Client: The target is ferrous iron transport protein A from Myxococcia, and the binder is an antibody Fv, numbered sequentially along each chain.
Target sequence: MPSASDSSAPTVALDSLRAGERAVIATVEAEGALAQRLADLGFLPGTPISLLRRAPLGDPISFWLRGCELCLRGREARTVRVLRS
Starting design, H: then L: VH: EVQLVESGGGLVQPGGSLRLSCAASGFTFSIPSMHWVRQAPGKGLEWVGALIGPDIFKYNSNLKSRFTISRDTSKNTVYLQMNSLRAEDTAVYYCARDDFEQNWNAFAYWGQGTLVTVSS VL: DIQMTQSPSSLSASVGDRVTITCRASESISDWLSWYQQKPGKAPKLLIYNANTLQSGVPSRFSGSGSGTDFTLTISSLQPEDFATYYCKQDITAPYTFGQGTKVEIK

Predicted starting complex, target first:
């Protein structure tokens, strides 16, 4: 069975996590101004993150990272690839 | 009630330094970001810089070498240190803050502003 | 840096008029655009965020539209308290740049 700890380990989209689930940001697939926006807000490779809650319609989604709570739209969150903890 | 109060403005000579303060009260601390915006007399609004979350600092590229933002979390206060001041830095300086849930970086809260005058 | 260009720089209008102000971004900002109103001697006030969402407490005669690079603020029936300067701001990336402003004056 291959190890999930190497660079080929499967990632999932950030918006696919369940409430309370923890992960670490692997890559950000967004381009242009959206990529810069996510970097400005602290969504960087190696950052621990957890999904706190979703609005009833599934959007927006709130996360805990870097000592604060932030919201993203689902379309922003799905551009962020994470490794489940 | 949510309040932002700037202080520390005043008259300063060219080449001088000044530190502005933005004291925040009434926040639940769900959104720790704080922005500085300035407005020269009779002119438009210019974003100066920000503390985004606990440890991310961003600056207007034209001011980056002279202006520094810092925070004292024990006092819920953000500072703007301004060095090597020039006449064109004369402005009212506002602090501003977003409303966390739907409008990250849209400024729902503003202070009343503090005037900085750079003149001989 | 993303430049924001407002048009017109100023306009004169009468109470009851429909007023439109435009804002153009130098590159796509999706719908990350906010509108502010400022009266002399006062701090700006947020009117619209996310291009078309009305801030709490703002009258429904204000509306916003657009996405990408072209945005519009509309006041459907101008009231005496609406004579002010209006600014757009892109909210997507630092530096978070404002338009140069549009002054709305009594005709």
């Amino acid at each position: 069975m291959p190890s999930a700890s190497d660079s080929s380990a499967p990632t999932v989209a950030l918006d696919s996590l369940r409430a309370g689930e923890r992960a670490v940001i692997a890559t950000v697939e967004a381009e242009g101004a959206l990529a810069q926006r996510l970097a400005d807000l602290g969504f960087l490779p190696g950052t621990p993150i957890s999904l706190l809650r979703r609005a009833p319609l599934g959007d927006p989604i709130s996360f805990w990272l870097r000592g604060c709570e932030l919201c993203l739209r689902g379309r922003e969150a799905r551009t962020v690839r994470v490794l489940r903890s | 009630e949510v309040q932002l109060v700037e202080s520390g403005g005043g008259l300063v000579q060219p080449g001088g330094s000044l530190r502005l303060s933005c004291a925040a009260s009434g926040f639940t601390f769900s959104i720790p970001s704080m922005h500085w915006v300035r407005q020269a007399p009779g002119k438009g609004l210019e974003w100066v810089g920000a503390l985004i979350g606990p440890d991310i600092f961003k600056y207007n590229s034209n001011l980056k070498s002279r202006f520094t933002i810092s925070r004292d979390t024990s006092k819920n206060t953000v500072y703007l240190q301004m060095n090597s001041l020039r006449a064109e830095d004369t402005a009212v300086y506002y602090c501003a803050r977003d409303d966390f849930e739907q409008n990250w970086n849209a400024f729902a809260y503003w202070g009343q502003g503090t005037l900085v005058t750079v003149s001989s | 840096d993303i430049q924001m260009t407002q048009s017109p720089s100023s306009l004169s209008a009468s109470v009851g008029d429909r007023v439109t102000i435009t804002c153009r971004a130098s590159e796509s900002i999706s719908d990350w655009l906010s509108w502010y109103q400022q009266k002399p001697g006062k701090a700006p006030k947020l009117l619209i965020y996310n291009a078309n969402t009305l801030q709490s407490g703002v009258p429904s005669r204000f509306s916003g539209s657009g996405s990408g690079t072209d945005f519009t603020l509309t006041i459907s029936s101008l009231q005496p308290e609406d004579f002010a300067t209006y600014y757009c701001k892109q909210d997507i990336t630092a530096p978070y740049t404002f338009g140069q402003g549009t002054k709305v004056e009594i005709k």
The structures are models, and every binding effect here was estimated on a computer from a model's interface score, not measured. The first mutant combines H:Ile56Val with L:Ile92Pro. What do those residues do beforehand?

Consultant: H:Ile56, in CDR-H2, only grazes the target, around Asp40 and Arg66. L:Ile92, in CDR-L3, packs against target Ala33 and Arg37. The double mutant is predicted to bind far worse, so the starting design remains the best design so far. The model cannot place either new residue with confidence, so no contacts explain the drop. Proline's rigidity in CDR-L3 is a possible cause, but the two mutations are not separated.

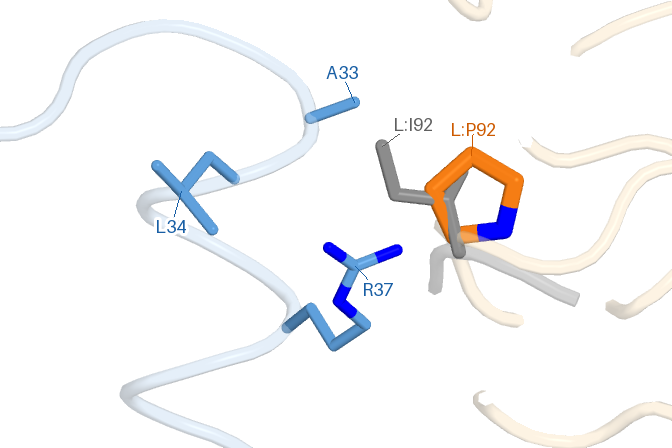
L:Ile92Pro near target Ala33, Leu34 and Arg37, with the old side chain in gray, the new one in orange and the target in blue. In every panel, a dashed line is a polar contact in that particular model; the text follows the consensus of the predictions, so the two can differ.

Client: Next, from that same design, H:Asn103Pro in CDR-H3 together with L:Ser30Asp in CDR-L1?

Consultant: H:Asn103 has no lasting contact with the target, while L:Ser30 hydrogen-bonds to target Arg75. Together the mutations are predicted to be beneficial, and this mutant becomes the best design so far. H:Pro103 now packs on target Cys71, and its backbone hydrogen-bonds to Arg37. L:Asp30 forms a salt bridge with Arg75, a sensible match of opposite charges. Either change, or both, could account for the gain.

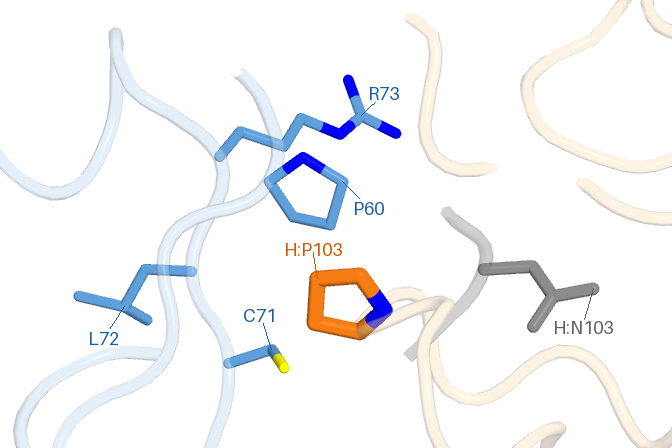
H:Asn103Pro near target Pro60, Cys71, Leu72 and Arg73, with the old binder laid onto the new pose.

Client: With both of those kept, what about H:Ser30His in CDR-H1?

Consultant: H:Ser30 packs against target Trp64 and shares a backbone-to-backbone hydrogen bond with Glu69. Swapping in histidine is predicted to be neutral, and the best design so far is unchanged. Yet H:His30 holds no stable contact with the target. The lost contacts therefore seem to contribute little to the predicted binding.

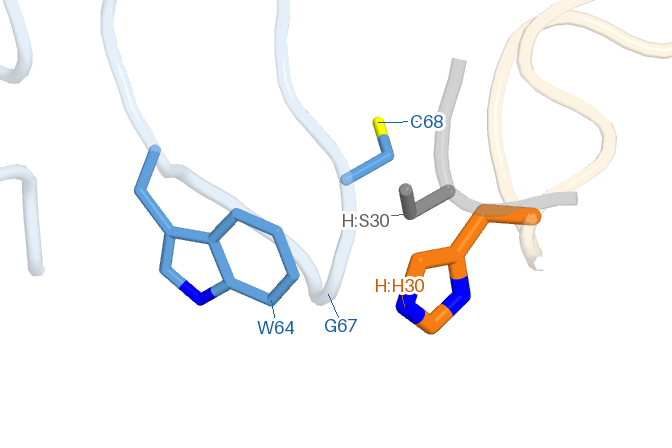
H:Ser30His near target Trp64, Gly67 and Cys68.

Client: And L:Tyr96Gly, at the end of CDR-L3?

Consultant: L:Tyr96 makes only slight contact with target Asp40, so the interface appears to have little to lose. Even so, the mutant is predicted to bind worse, and it is not carried forward. Glycine has no side chain and makes no lasting contact. Because this mutation stands alone, the loss belongs to it; the missing aromatic bulk probably matters more than the faint contact suggests.

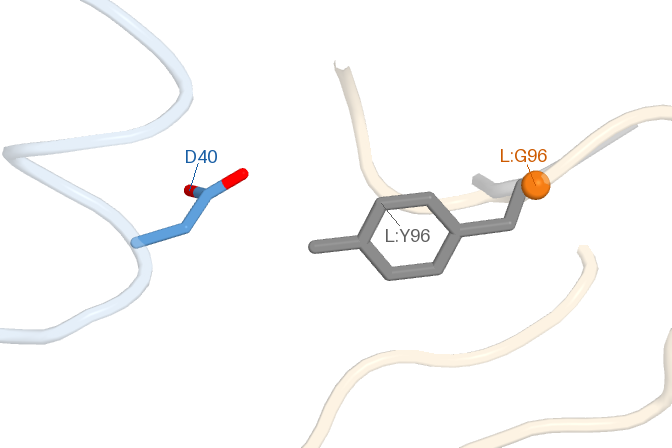
L:Tyr96Gly beside target Asp40.

Client: Now one large aromatic for another: L:Trp32Tyr, in CDR-L1.

Consultant: L:Trp32 lies across target Arg37, Arg73 and Glu76. Its replacement by tyrosine is predicted to be advantageous, and this single mutation gives a new best design so far. L:Tyr32 packs on the same three residues and adds a hydrogen bond to Glu76. The likely reason is that tyrosine keeps an aromatic ring while offering a polar hydroxyl to a charged neighbor.

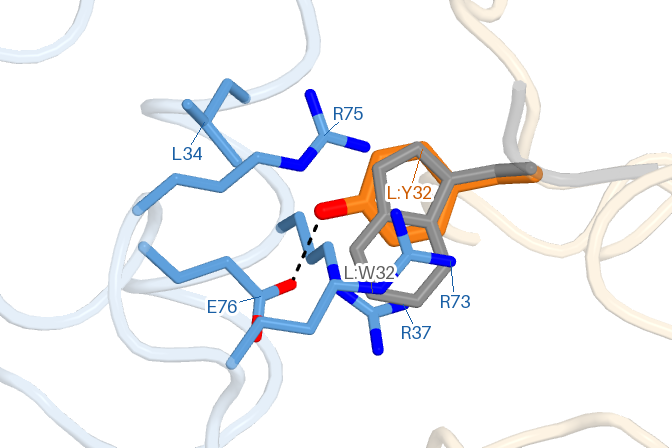
L:Trp32Tyr near target Leu34, Arg37, Arg73, Arg75 and Glu76.

Client: Can that region change further, with L:Asp30Glu and L:Tyr32Asn together?

Consultant: At this point L:Asp30 is salt-bridged to target Arg75, and L:Tyr32 has the contacts just described. The pair is predicted to be strongly deleterious, so the best design so far stands. L:Glu30 preserves the salt bridge, but L:Asn32 has only a hydrogen bond to Arg37 in place of the packing. Losing the aromatic ring is the likelier cause, though the pairing prevents proof.

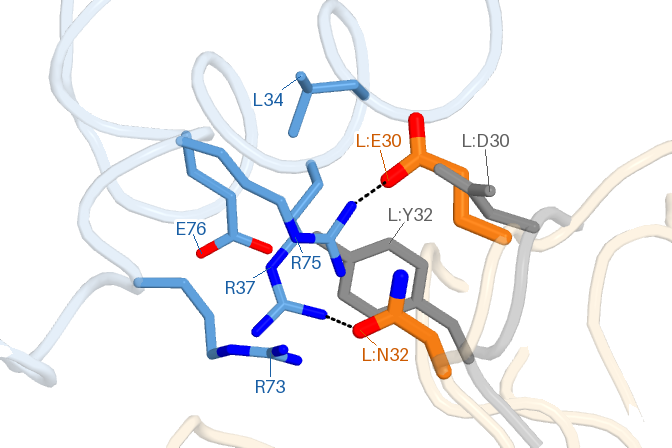
L:Asp30Glu and L:Tyr32Asn near target Leu34, Arg37, Arg73, Arg75 and Glu76.

Client: Suppose the aromatic and the acid trade places: L:Asp30Trp with L:Tyr32Glu?

Consultant: The old residues are the same two, with the Arg75 salt bridge at 30 and the ring packing at 32. This mutant is predicted to bind far worse and is dropped. L:Trp30 packs on target Leu34 and Arg75, while L:Glu32 forms salt bridges with Arg37, Arg73 and Arg75. However, L:Glu32 also sits near Glu76, where like charges repel. Elsewhere, H:Pro54 loses its packing on Arg66 and the L:Ala94 backbone loses its hydrogen bond to Asp40, while H:Ile56 gains packing on Leu41. New salt bridges evidently do not rescue this arrangement.

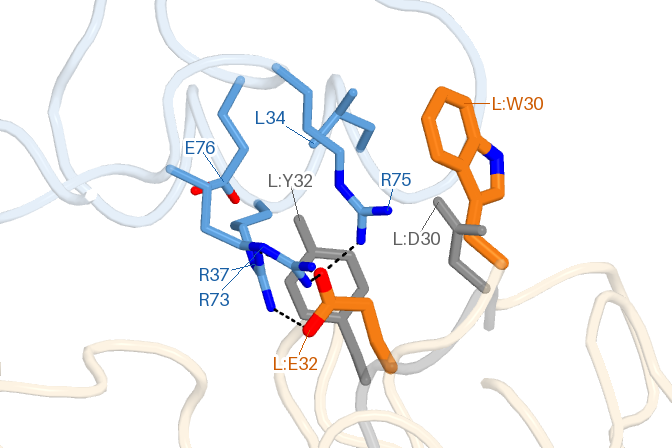
L:Asp30Trp and L:Tyr32Glu near target Leu34, Arg37, Arg73, Arg75 and Glu76.

Client: Back to CDR-L3, then: L:Ile92Lys plus L:Tyr96Leu.

Consultant: L:Ile92 packs on target Ala33 and Arg37, and L:Tyr96 just brushes Asp40. The combination is predicted to be severely damaging, leaving the best design so far in place. Neither new side chain gets a reliable placement, so the contacts offer no explanation. Lysine would bring positive charge toward a site occupied by Arg37, which is a plausible problem but not a demonstrated one.

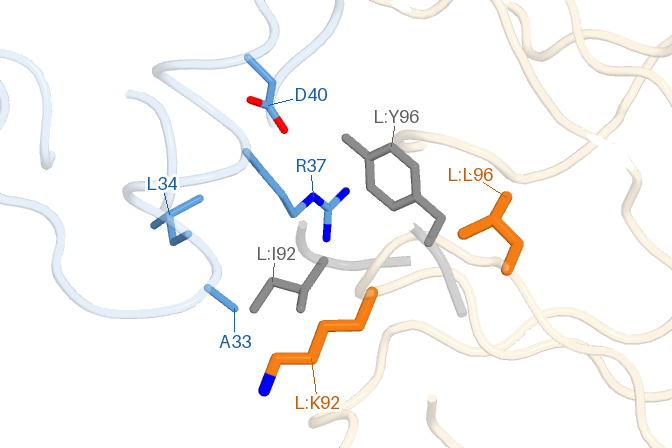
L:Ile92Lys and L:Tyr96Leu near target Ala33, Leu34, Arg37 and Asp40.

Client: What if H:Ile52Thr, in CDR-H2, is joined by L:Tyr32Val?

Consultant: H:Ile52 packs on target Leu41, and L:Tyr32 still covers Arg37, Arg73 and Glu76. This mutant is predicted to bind far worse, and neither mutation is kept. H:Thr52 merely skims Asp40, L:Val32 hardly reaches Arg37 and Arg73, and L:Asn50 loses its hydrogen bond to Arg73. Both replacements are smaller, so lost packing is the probable reason, with the shares unknown.

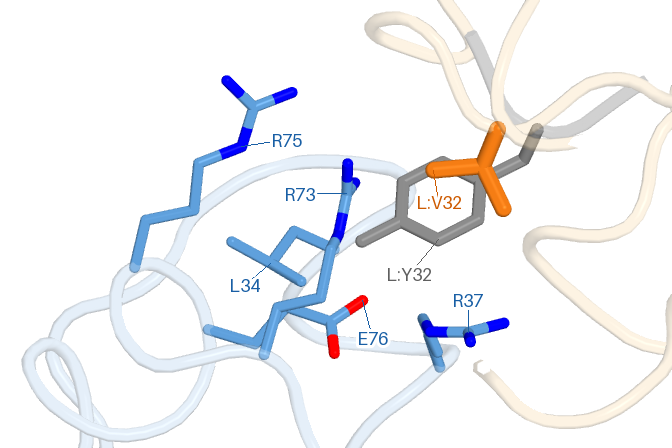
L:Tyr32Val near target Leu34, Arg37, Arg73, Arg75 and Glu76.

Client: Then keep a ring at 32 and add one at 92: L:Tyr32Phe and L:Ile92Phe?

Consultant: Only the hydroxyl disappears at 32, where L:Tyr32 hydrogen-bonds to target Glu76; L:Ile92 packs on Ala33 and Arg37. The double mutant is predicted to be highly deleterious, and the best design so far does not change. L:Phe32 retains the packing but not the hydrogen bond. L:Phe92 packs on Ala33, Leu34 and Arg37, with a backbone hydrogen bond to Arg37. The missing hydroxyl may contribute, but these contacts do not explain so large a drop.

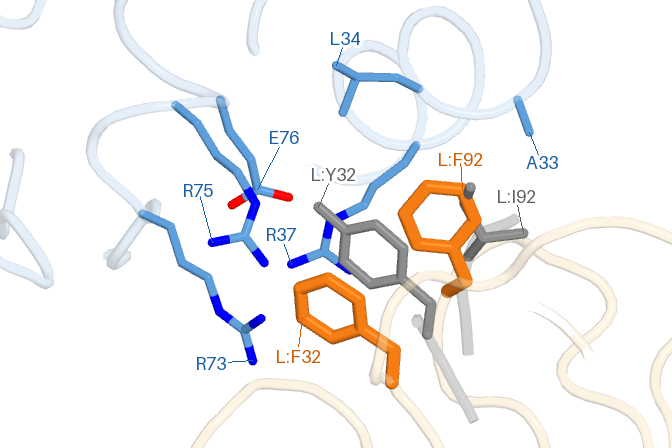
L:Tyr32Phe and L:Ile92Phe near target Ala33, Leu34, Arg37, Arg73, Arg75 and Glu76.

Client: On the heavy chain, how do H:Pro54Asn and H:Ile56Arg fare together in CDR-H2?

Consultant: H:Pro54 packs on target Arg66 and Cys68, and H:Ile56 packs on Arg66. The pair is predicted to bind better and becomes the best design so far. The side chain of H:Asn54 hydrogen-bonds to the backbone of Arg66 and still packs on Cys68. That of H:Arg56 hydrogen-bonds to the backbone of Ala39 and packs on Gly42 and Arg66, despite the like charge nearby. H:Asp55 also gains packing on Arg66. The new polar contacts probably outweigh the repulsion, but the gain belongs to the pair.

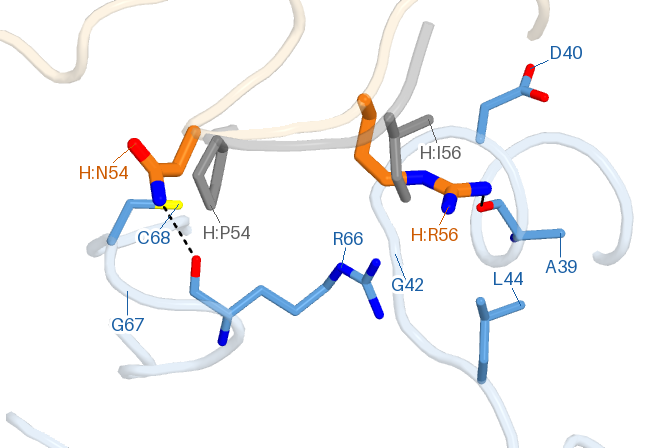
H:Pro54Asn and H:Ile56Arg near target Ala39, Asp40, Gly42, Leu44, Arg66, Gly67 and Cys68.

Client: From there, H:Asn54His with H:Lys58Ser?

Consultant: H:Asn54 makes the contacts just gained, and H:Lys58 packs on and salt-bridges with target Asp40. This mutant is predicted to bind worse, so both original residues stay. H:His54 keeps only the Cys68 packing, and H:Ser58 has no firm contact. H:Arg56 picks up a hydrogen bond to the backbone of Asp40, evidently not enough to compensate. Loss of the lysine's charge pairing is a likely factor, though not an isolated one.

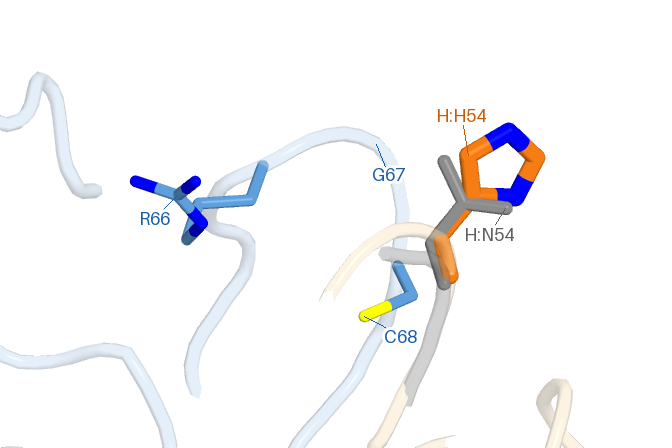
H:Asn54His near target Arg66, Gly67 and Cys68.

Client: A subtler one: H:Ile31Val, in CDR-H1.

Consultant: H:Ile31 has no settled contact with the target. Its trimming to valine is predicted to be tolerated, with no real change, and the best design so far is retained. H:Val31 slightly touches target Glu69. Elsewhere, L:Thr93 gives up its hydrogen bond to Asp40 but packs on Ala33 and Arg37, and H:Phe100 loses its packing on Cys71. The two side chains are similar in size and both greasy, which fits the small effect.

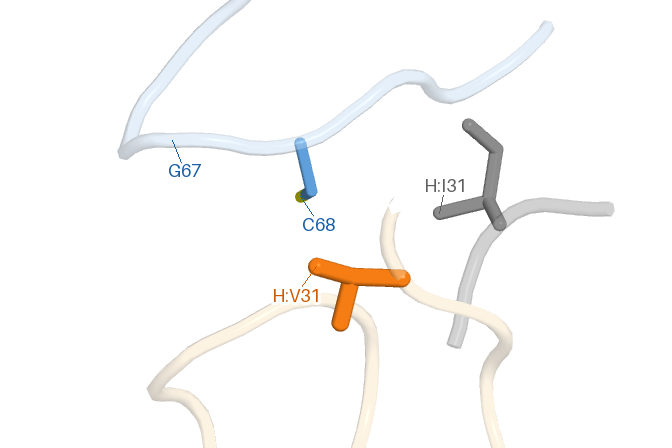
H:Ile31Val near target Gly67 and Cys68, with the old binder laid onto the new pose.

Client: And L:Thr93His, in CDR-L3?

Consultant: L:Thr93 packs on target Gln36 and hydrogen-bonds to Asp40. The mutation is predicted to be neutral, so it is not adopted. L:His93 packs on Ala33, Gln36 and Arg37 and hydrogen-bonds to Gln36 instead. One polar side chain appears to replace another, with gained and lost contacts roughly balancing.

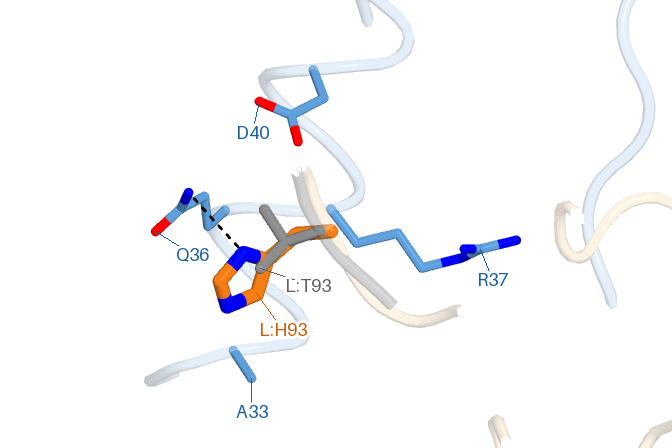
L:Thr93His near target Ala33, Gln36, Arg37 and Asp40.

Client: How about H:Arg56Asn combined with L:Tyr32Gln?

Consultant: H:Arg56 reaches the backbone of target Ala39 and packs on Gly42 and Arg66; L:Tyr32 packs on Arg37, Arg73 and Glu76 and hydrogen-bonds to Glu76. Together these changes are predicted to be very damaging, and the best design so far survives. H:Asn56 hydrogen-bonds to the backbone of Asp40, but L:Gln32 scarcely meets Arg37 and Arg73. Packing by H:Asp55 on Arg66 and by H:Phe100 on Cys71 also goes. Loss of the ring at 32 is a reasonable suspect, but H:56 may share the blame.

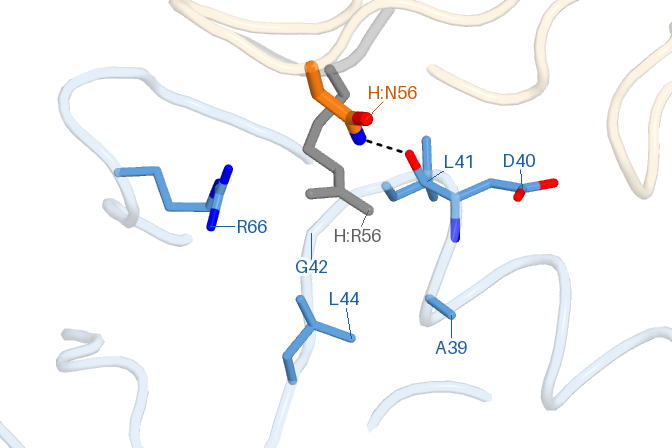
H:Arg56Asn near target Ala39, Asp40, Leu41, Gly42, Leu44 and Arg66.

Client: And H:Ile52Leu with H:Asp55Gln?

Consultant: H:Ile52 packs on target Leu41, while H:Asp55 packs on and salt-bridges with Arg66. The mutant is predicted to bind worse and is set aside. H:Leu52 only skirts Asp40, and H:Gln55 finds no dependable partner. H:Arg56 gains a hydrogen bond to the backbone of Asp40, whereas H:Phe100 loses its packing on Cys71. Glutamine is uncharged and cannot replace the salt bridge, a probable cause alongside the change at 52.

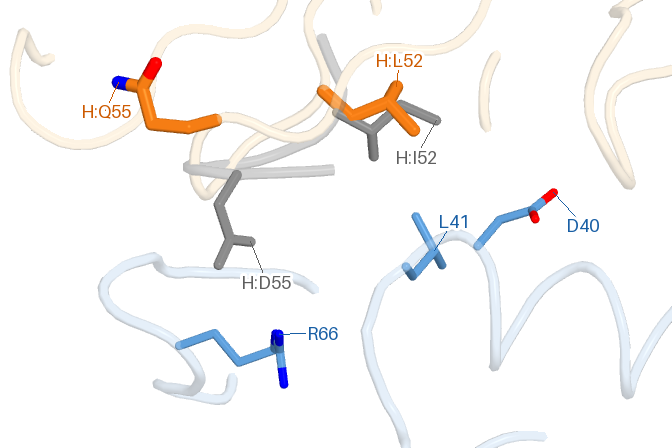
H:Ile52Leu and H:Asp55Gln near target Asp40, Leu41 and Arg66.

Client: Which design is the overall best?

Consultant: It is the one carrying H:Pro54Asn, H:Ile56Arg, H:Asn103Pro, L:Ser30Asp and L:Trp32Tyr, and it is predicted to bind far better than the starting design.
Final design, H: then L: VH: EVQLVESGGGLVQPGGSLRLSCAASGFTFSIPSMHWVRQAPGKGLEWVGALIGNDRFKYNSNLKSRFTISRDTSKNTVYLQMNSLRAEDTAVYYCARDDFEQPWNAFAYWGQGTLVTVSS VL: DIQMTQSPSSLSASVGDRVTITCRASESIDDYLSWYQQKPGKAPKLLIYNANTLQSGVPSRFSGSGSGTDFTLTISSLQPEDFATYYCKQDITAPYTFGQGTKVEIK

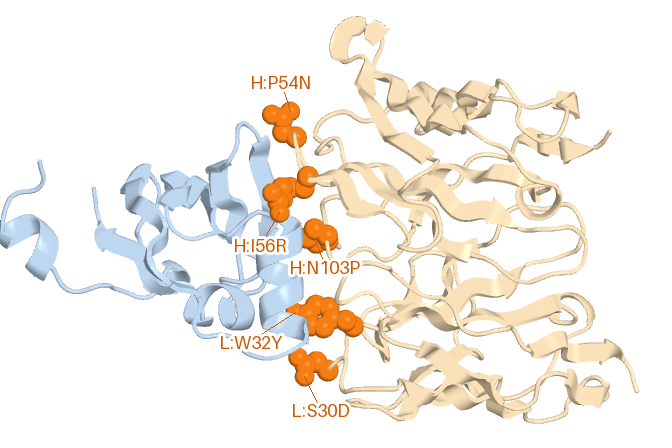
The whole final complex, with the target in pale blue, the binder in pale orange and the side chains that differ from the start as orange spheres.

Client: So what does this target want from a binder?

Consultant: The predictions favor charge pairing around a few well-packed side chains. The target offers arginines at 37, 66, 73 and 75 and acids at Asp40 and Glu76. L:32 favors an aromatic ring with a hydroxyl: tyrosine beats tryptophan in a clean comparison, while asparagine, glutamate, valine, phenylalanine and glutamine all appear in much weaker mutants, each alongside another change. An acid suits L:30, facing Arg75, and H:55, facing Arg66; H:Lys58 suits Asp40. The support for these three comes from paired mutations.

In CDR-H2, asparagine at 54 and arginine at 56 are favored as a pair that reaches the target's backbone. Isoleucine looks best at H:52, against Leu41, and at L:92, against Ala33 and Arg37, although every alternative there was also tested in company. L:Tyr96 should not become glycine, despite its faint contact. H:30, H:31 and L:93 tolerate the single changes tried, so they offer some freedom.

What to avoid, then, is stripping the ring from L:32, placing an acid there beside Glu76, or giving up the charged partners of Arg66 and Asp40. A new contact alone is no guarantee: several mutants gain salt bridges or hydrogen bonds and are still predicted to bind worse.